The target is Stage 0 sporulation protein A homolog.

Target sequence: MKTVLIIEDNPTNAKLVRDILQLHGYNTLEATTAQLGITLAKEKRPDLIVMDIGLPGMDGLTATQLLKTDPVTAPIPILALTAYAMKGDAEKCFAAGCSAYLPKPISITGLLTQVKLLSGD

Starting nanobody, numbered sequentially along its chain: EVQLVESGGGVVQPGGSLRLSCAASGFLVRDNLMYWYRQAAGIERELIASIDSVGRKNYVDSVKGRFTISRDNSENTMYLQMNSLRAEDTGLYYCAARVPSRTVRPRHYWGQGTLVTVSS

Here is the predicted structure of the unmutated complex.
Amino acid sequence: MKTVLIIEDNPTNAKLVRDILQLHGYNTLEATTAQLGITLAKEKRPDLIVMDIGLPGMDGLTATQLLKTDPVTAPIPILALTAYAMKGDAEKCFAAGCSAYLPKPISITGLLTQVKLLSGD
Amino acid sequence: EVQLVESGGGVVQPGGSLRLSCAASGFLVRDNLMYWYRQAAGIERELIASIDSVGRKNYVDSVKGRFTISRDNSENTMYLQMNSLRAEDTGLYYCAARVPSRTVRPRHYWGQGTLVTVSS
């Protein structure tokens, strides 16, 4: 069973992602802040991280960079969720070390497809 | 040193086929999760296919049934067989890898890309 860490401060968005993934056979962990997310990634070593880029405080691009500089967490693929659909936004995600990018609002099919591709499920 | 080199791109008619290759060095393809991405002009880079260490394959819906990812462990090479090509498949195709025990950043885990042009 693959474990997905969800880093999302909005409880409605977190519930949506959690419910979709759990219904489709994934174990989930949740963090409402980037710092809690980094701590859980180190401790639990999930198979995949779903990262809301628009986190308050430390944003998700900064959190991604930190995760990718630490050898313990660097191998974990990161799926970026973003409200930004402007040209260059995906390149910012890839430059920070994200493995893929998915725009909000989240489609069920889009989320599941990307999670399967990134985690190898 | 990790290197990925794509080849096999070219110009092909709609309905045609191409096979892309991704030659890997510095790690074993059989042990790692491998990916294909594509990028059309003016569009963001898209992850389209993956193969894991046990041979499980995943695809986005737009290529499912037409593209097949595979690997040859003796050649340390991953492939993308592309059939029934459409104009919308035109783009630069990249391979990528995640090596769980390595700290090398993704820039060196990406190939240079190979161009596929589907035109009548």

Every structure and change in binding here is predicted, not measured.

## Variant 1: Leu33Thr

How does Leu33Thr rate as an edit to the binder?

Prediction: Harmful, most likely. In the starting design, our first template, Leu33 of CDR1 rests against target Ser119. With threonine, no reliable binding pose emerges, perhaps because the shorter side chain cannot reach the target. Leucine stays.

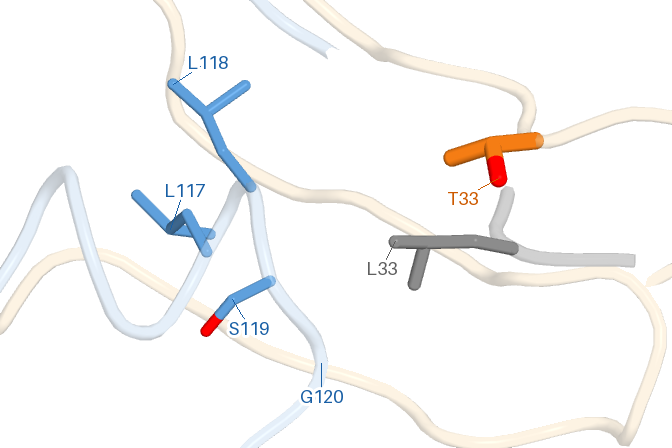
Leu33Thr near target Leu118, Ser119 and Gly120, with the old side chain gray, the new one orange and target residues blue. Only one of the repeated predictions is pictured each time, with dashes for its possible hydrogen bonds; the discussion ignores those that don't recur across predictions.

## Variant 2: Arg56Gln

Would binding suffer with Arg56Gln?

Prediction: Yes, it would. Arg56 of CDR2 forms a salt bridge with target Asp121. Neutral glutamine cannot supply that charge pairing, which may explain why the variant has no dependable pose. The template keeps arginine.

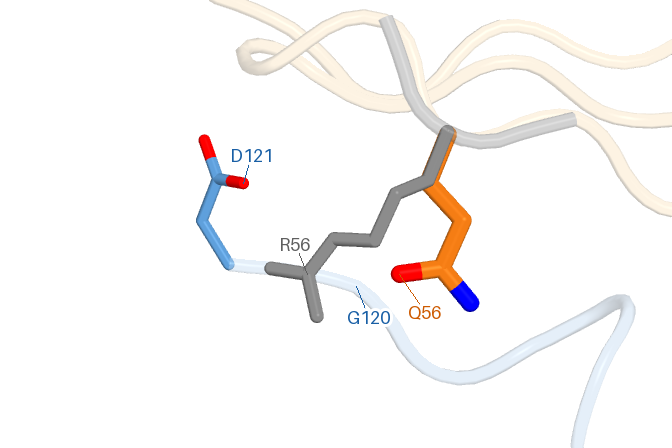
Arg56Gln beside target Gly120 and Asp121.

## Variant 3: Asn58Trp

Does Asn58Trp make the binder stickier?

Prediction: No, it is expected to be less sticky. Asn58 of CDR2 hydrogen-bonds to the backbone of target Lys116 and lies against Lys116 and Leu117. Tryptophan may be too bulky here, though the variant's placement is too uncertain to tell. The edit is dropped.

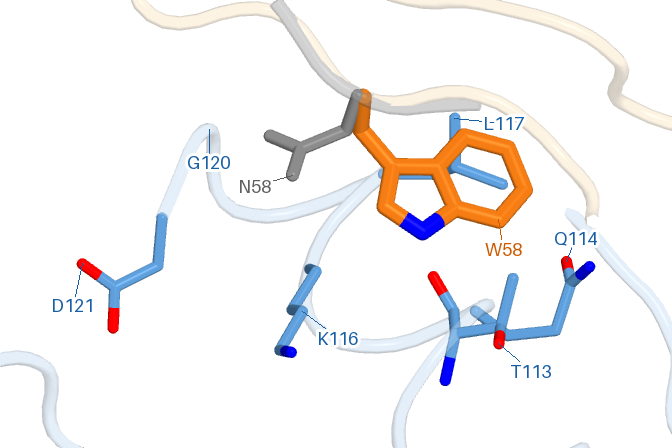
Asn58Trp, overlaid on the template's pose, near target Lys116 and Leu117.

## Variant 4: Ser50Asn

Does the Ser50Asn variant bind less or more avidly than the template?

Prediction: Less avidly. Ser50 of CDR2 sits against target Leu117 and hydrogen-bonds to its backbone. Asparagine yields no convincing pose, suggesting that a small hydroxyl fits where a longer amide does not. Serine stays.

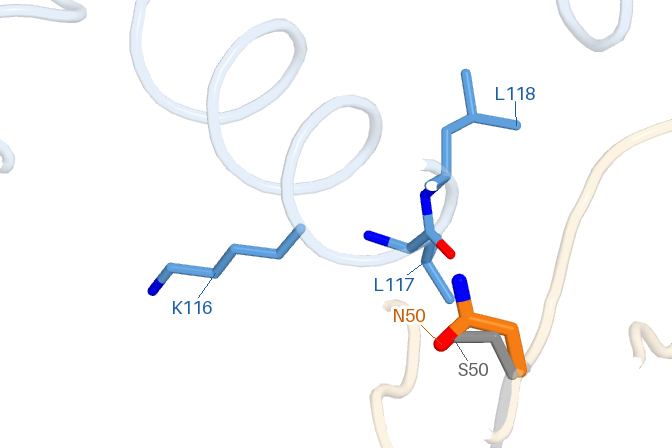
Ser50Asn, overlaid on the template's pose, near target Lys116, Leu117 and Leu118.

## Variant 5: Asn58Phe

How does Asn58Phe rate for binding?

Prediction: Most likely harmful. Phenylalanine is smaller than tryptophan, but it still replaces the binder's polar amide with a ring beside target Lys116 and Leu117. Again the complex cannot be modelled with confidence, and the template is unchanged.

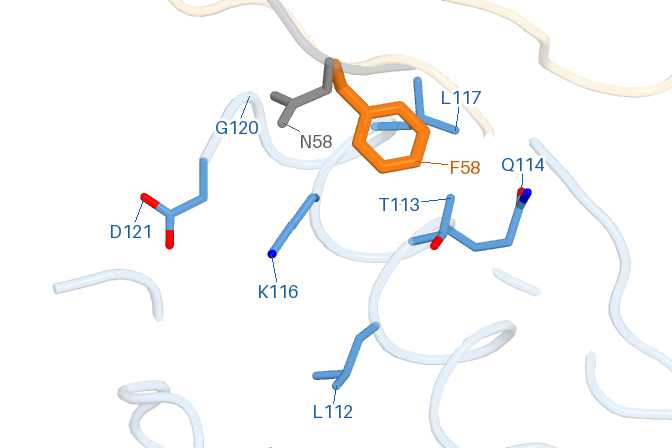
Asn58Phe, overlaid on the template's pose, near target Thr113, Lys116 and Leu117.

## Variant 6: Asn58Ile

If Asn58Ile were made, would binding suffer?

Prediction: Yes, binding would suffer. Isoleucine's side chain cannot hydrogen-bond to target Lys116, and the pose is again uncertain. All three larger, more hydrophobic replacements fare worse, so this binder position seems to prefer something compact and polar. Asparagine stays.

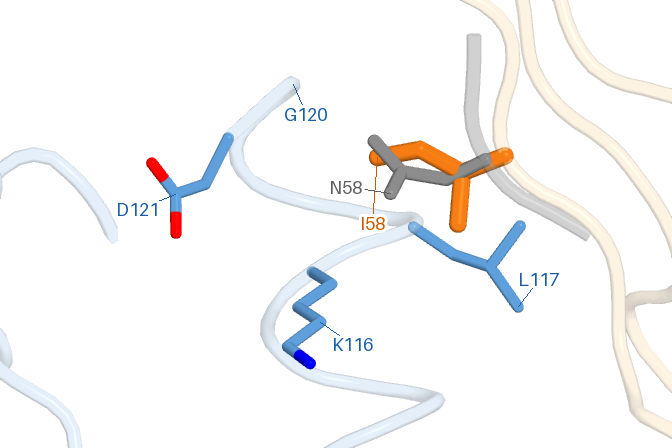
Asn58Ile near target Lys116, Leu117 and Asp121.

## Variant 7: His108Phe

Is the binder stickier with His108Phe?

Prediction: Yes, far stickier. His108 of CDR3 has no lasting contact with the target, whereas phenylalanine settles against target Ser99. Binder Arg98 also gains contact with target Pro75. Meanwhile, binder Asn58 loses its hydrogen bond to target Lys116, and binder Val60 leaves target Thr113.

The more hydrophobic ring plausibly helps seat CDR3 on the target's loops, outweighing those losses. This variant becomes the template.

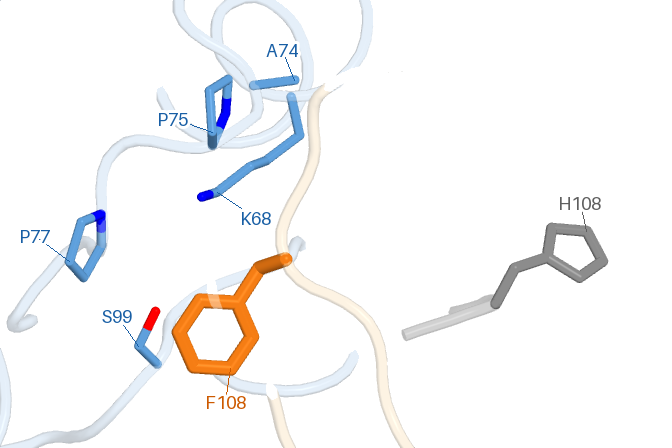
His108Phe, with the earlier binder overlaid on the new pose, near target Pro75, Pro77 and Ser99.

## Variant 8: Arg98Tyr

Does Arg98Tyr make binding less or more avid?

Prediction: Much less avid. In the template, Arg98 of CDR3 lies along target Pro75 and Pro77 and hydrogen-bonds to the Pro75 backbone. Tyrosine gives no trustworthy pose. Its rigid ring probably cannot stand in for a flexible chain tipped with hydrogen-bond donors. Arginine stays.

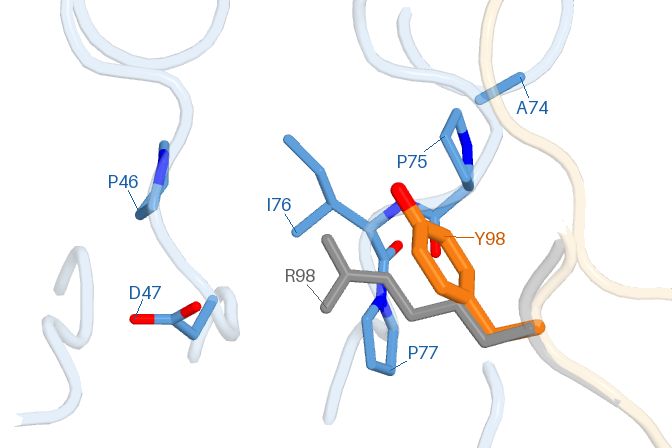
Arg98Tyr, overlaid on the template's pose, near target Asp47, Pro75 and Pro77.

## Variant 9: Asp52Ser

How should Asp52Ser be rated?

Prediction: Beneficial, most likely. Asp52 of CDR2 only grazes target Gly120. Serine fits against it, and binder Asn58 regains its hydrogen bond to the backbone of target Lys116. A smaller, uncharged side chain may approach more easily, especially with the target's acidic Asp121 next door. The edit joins the template.

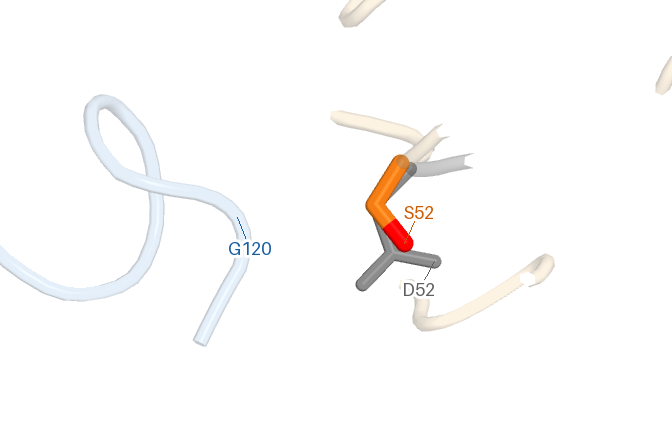
Asp52Ser beside target Gly120.

## Variant 10: Ser101Tyr

Would Ser101Tyr hurt binding?

Prediction: No, it would hold steady. Neither serine nor tyrosine at this CDR3 position keeps up contact with the target, so the ring appears to add little. The template retains serine.

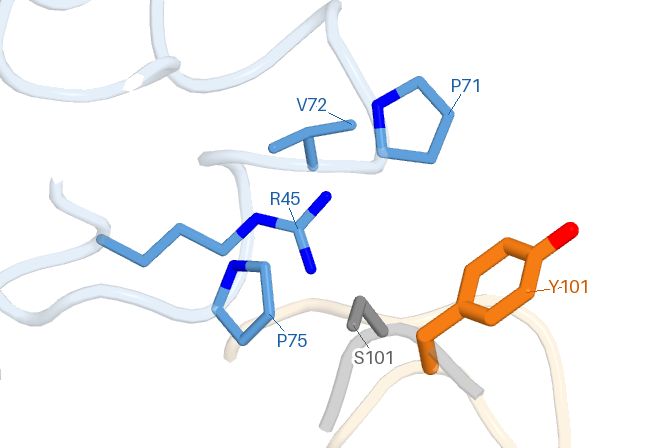
Ser101Tyr with target Pro71, Val72 and Pro75.

## Variant 11: Arg107Gly

Does Arg107Gly make the binder stickier?

Prediction: Yes, stickier. Arginine and glycine at this CDR3 position both merely brush target Ala74 and Pro75, so their own contacts do not explain the gain. Elsewhere, binder Arg105 gains a hydrogen bond to the backbone of target Thr69, while binder Asn58 loses its bond to target Lys116. Glycine's small size and backbone freedom may let the loop settle better. The edit is carried forward.

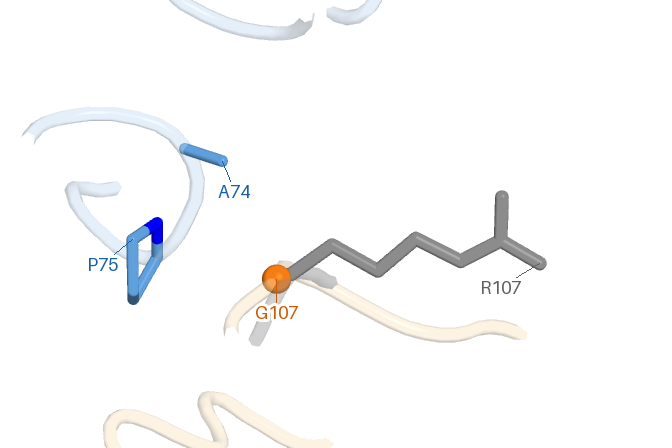
Arg107Gly beside target Ala74 and Pro75.

## Variant 12: Gly107His

Does the Gly107His variant bind less or more avidly than the template?

Prediction: Far less avidly. Histidine presses against target Lys68, Ala74 and Pro75, where glycine makes only glancing contact. However, binder Arg98 and Arg105 lose their hydrogen bonds to the backbones of target Asp47 and Thr69, and binder Phe108 leaves target Pro77.

In the framework, Tyr37 gains contact with target Phe94, and Glu44 bonds to the backbone of target Gly88 but nears the like charge of target Glu91. Bulk at position 107 seems to displace more useful contacts than it adds. Glycine stays.

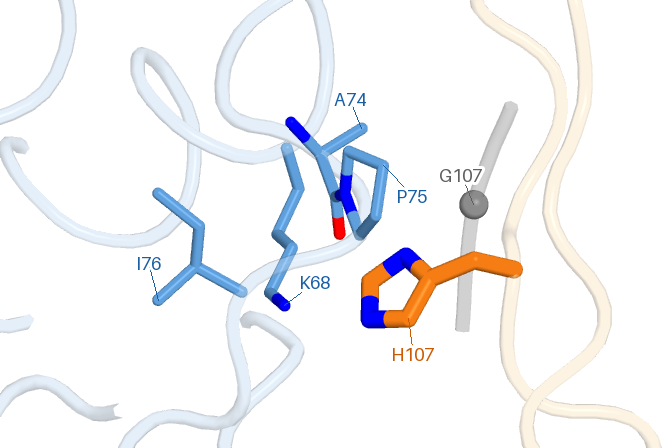
Gly107His near target Lys68, Ala74 and Pro75.

## Variant 13: Tyr35Gly

How does Tyr35Gly rate as an edit?

Prediction: Very harmful, most likely. Tyr35 of CDR1 lies against target Leu118 and hydrogen-bonds to its backbone, and glycine does neither. Binder Leu33 also loses its packing against target Ser119 and Gly120, as does binder Tyr37 against target Ser99. Tyr35 thus appears to support its neighbours too, and it is kept.

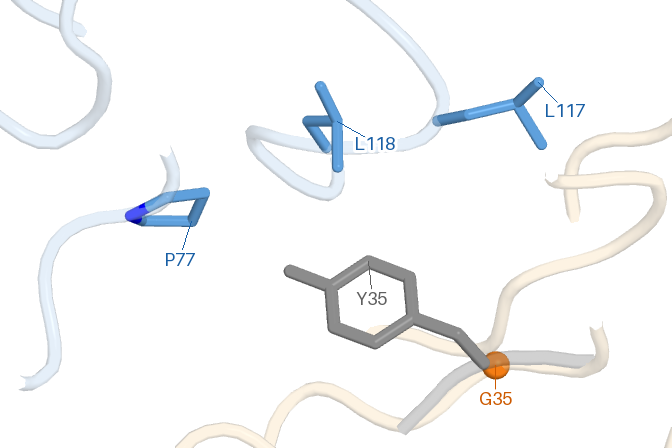
Tyr35Gly near target Pro77, Leu117 and Leu118.

## Variant 14: Leu33Gln

If Leu33Gln were made, would binding suffer?

Prediction: No, it would stay about the same. Binder Leu33 rests on target Ser119 and Gly120, while glutamine instead hydrogen-bonds to the backbones of target Leu118 and Gly120. Given threonine's poorer showing, albeit on an earlier template, reach may matter more here than polarity. The template keeps leucine.

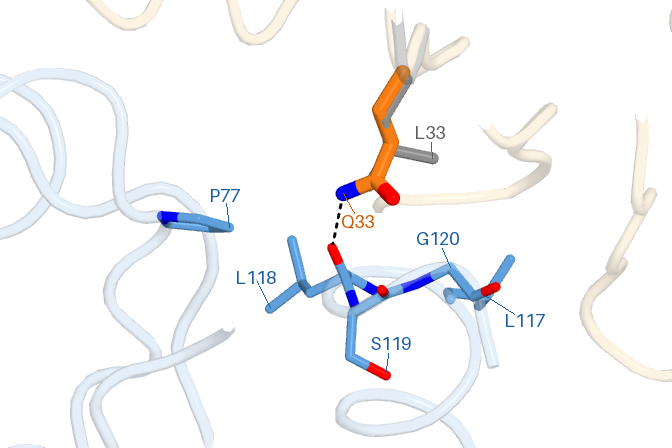
Leu33Gln near target Leu118, Ser119 and Gly120.

## Variant 15: Pro106Thr

Is the binder stickier with Pro106Thr?

Prediction: No, far less sticky. Pro106 of CDR3 nestles against target Pro71 and Pro75. Threonine trades that packing for a hydrogen bond to the Pro71 backbone, and binder Arg98 and Arg105 lose their bonds to target Asp47 and Thr69. Proline probably both matches this nonpolar patch and holds the loop in shape, and it stays.

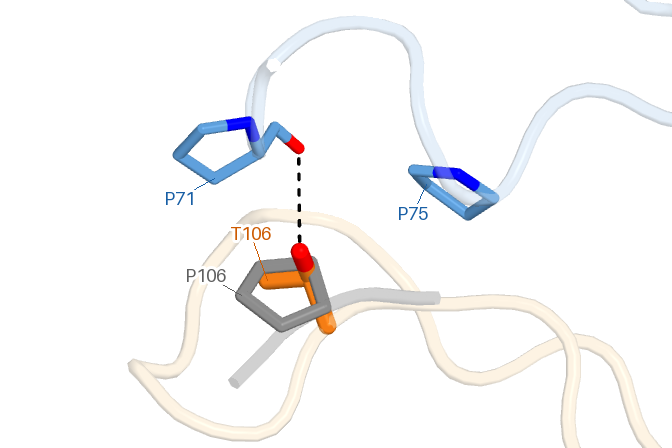
Pro106Thr beside target Pro71 and Pro75.

## What the predictions favor

The best design is variant 11, which carries His108Phe, Asp52Ser and Arg107Gly. It is predicted to bind far better than the starting design, with a confidently modelled interface.

Final sequence: EVQLVESGGGVVQPGGSLRLSCAASGFLVRDNLMYWYRQAAGIERELIASISSVGRKNYVDSVKGRFTISRDNSENTMYLQMNSLRAEDTGLYYCAARVPSRTVRPGFYWGQGTLVTVSS

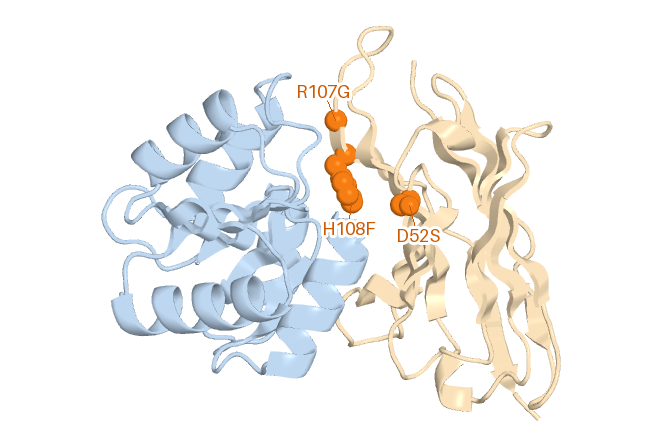
The final complex, with the target pale blue, the binder pale orange and the His108Phe, Asp52Ser and Arg107Gly sites as orange spheres.

Along the target's C-terminal stretch, from Lys116 to Asp121, the predictions favor close packing combined with hydrogen bonds to the backbone. On the binder, that means tyrosine at 35, small neutral polar residues at 50, 52 and 58, and arginine at 56 beside target Asp121. Position 33 accepts leucine or glutamine. Framework residues Tyr37, Glu44, Arg45, Leu47 and Trp110 add contacts with target Ala90, Phe94, Ser99, Leu117 and Leu118, though no variant tests them.

Against the target's proline-rich loop, the predictions favor a CDR3 with arginine at 98, proline at 106, glycine at 107 and phenylalanine at 108, with Arg105 reaching the backbone of target Thr69.

They argue against shortening binder residues 33 or 35, enlarging 50 or 107, removing the charge at 56, placing large hydrophobic side chains at 58, or swapping in tyrosine at 98 or threonine at 106.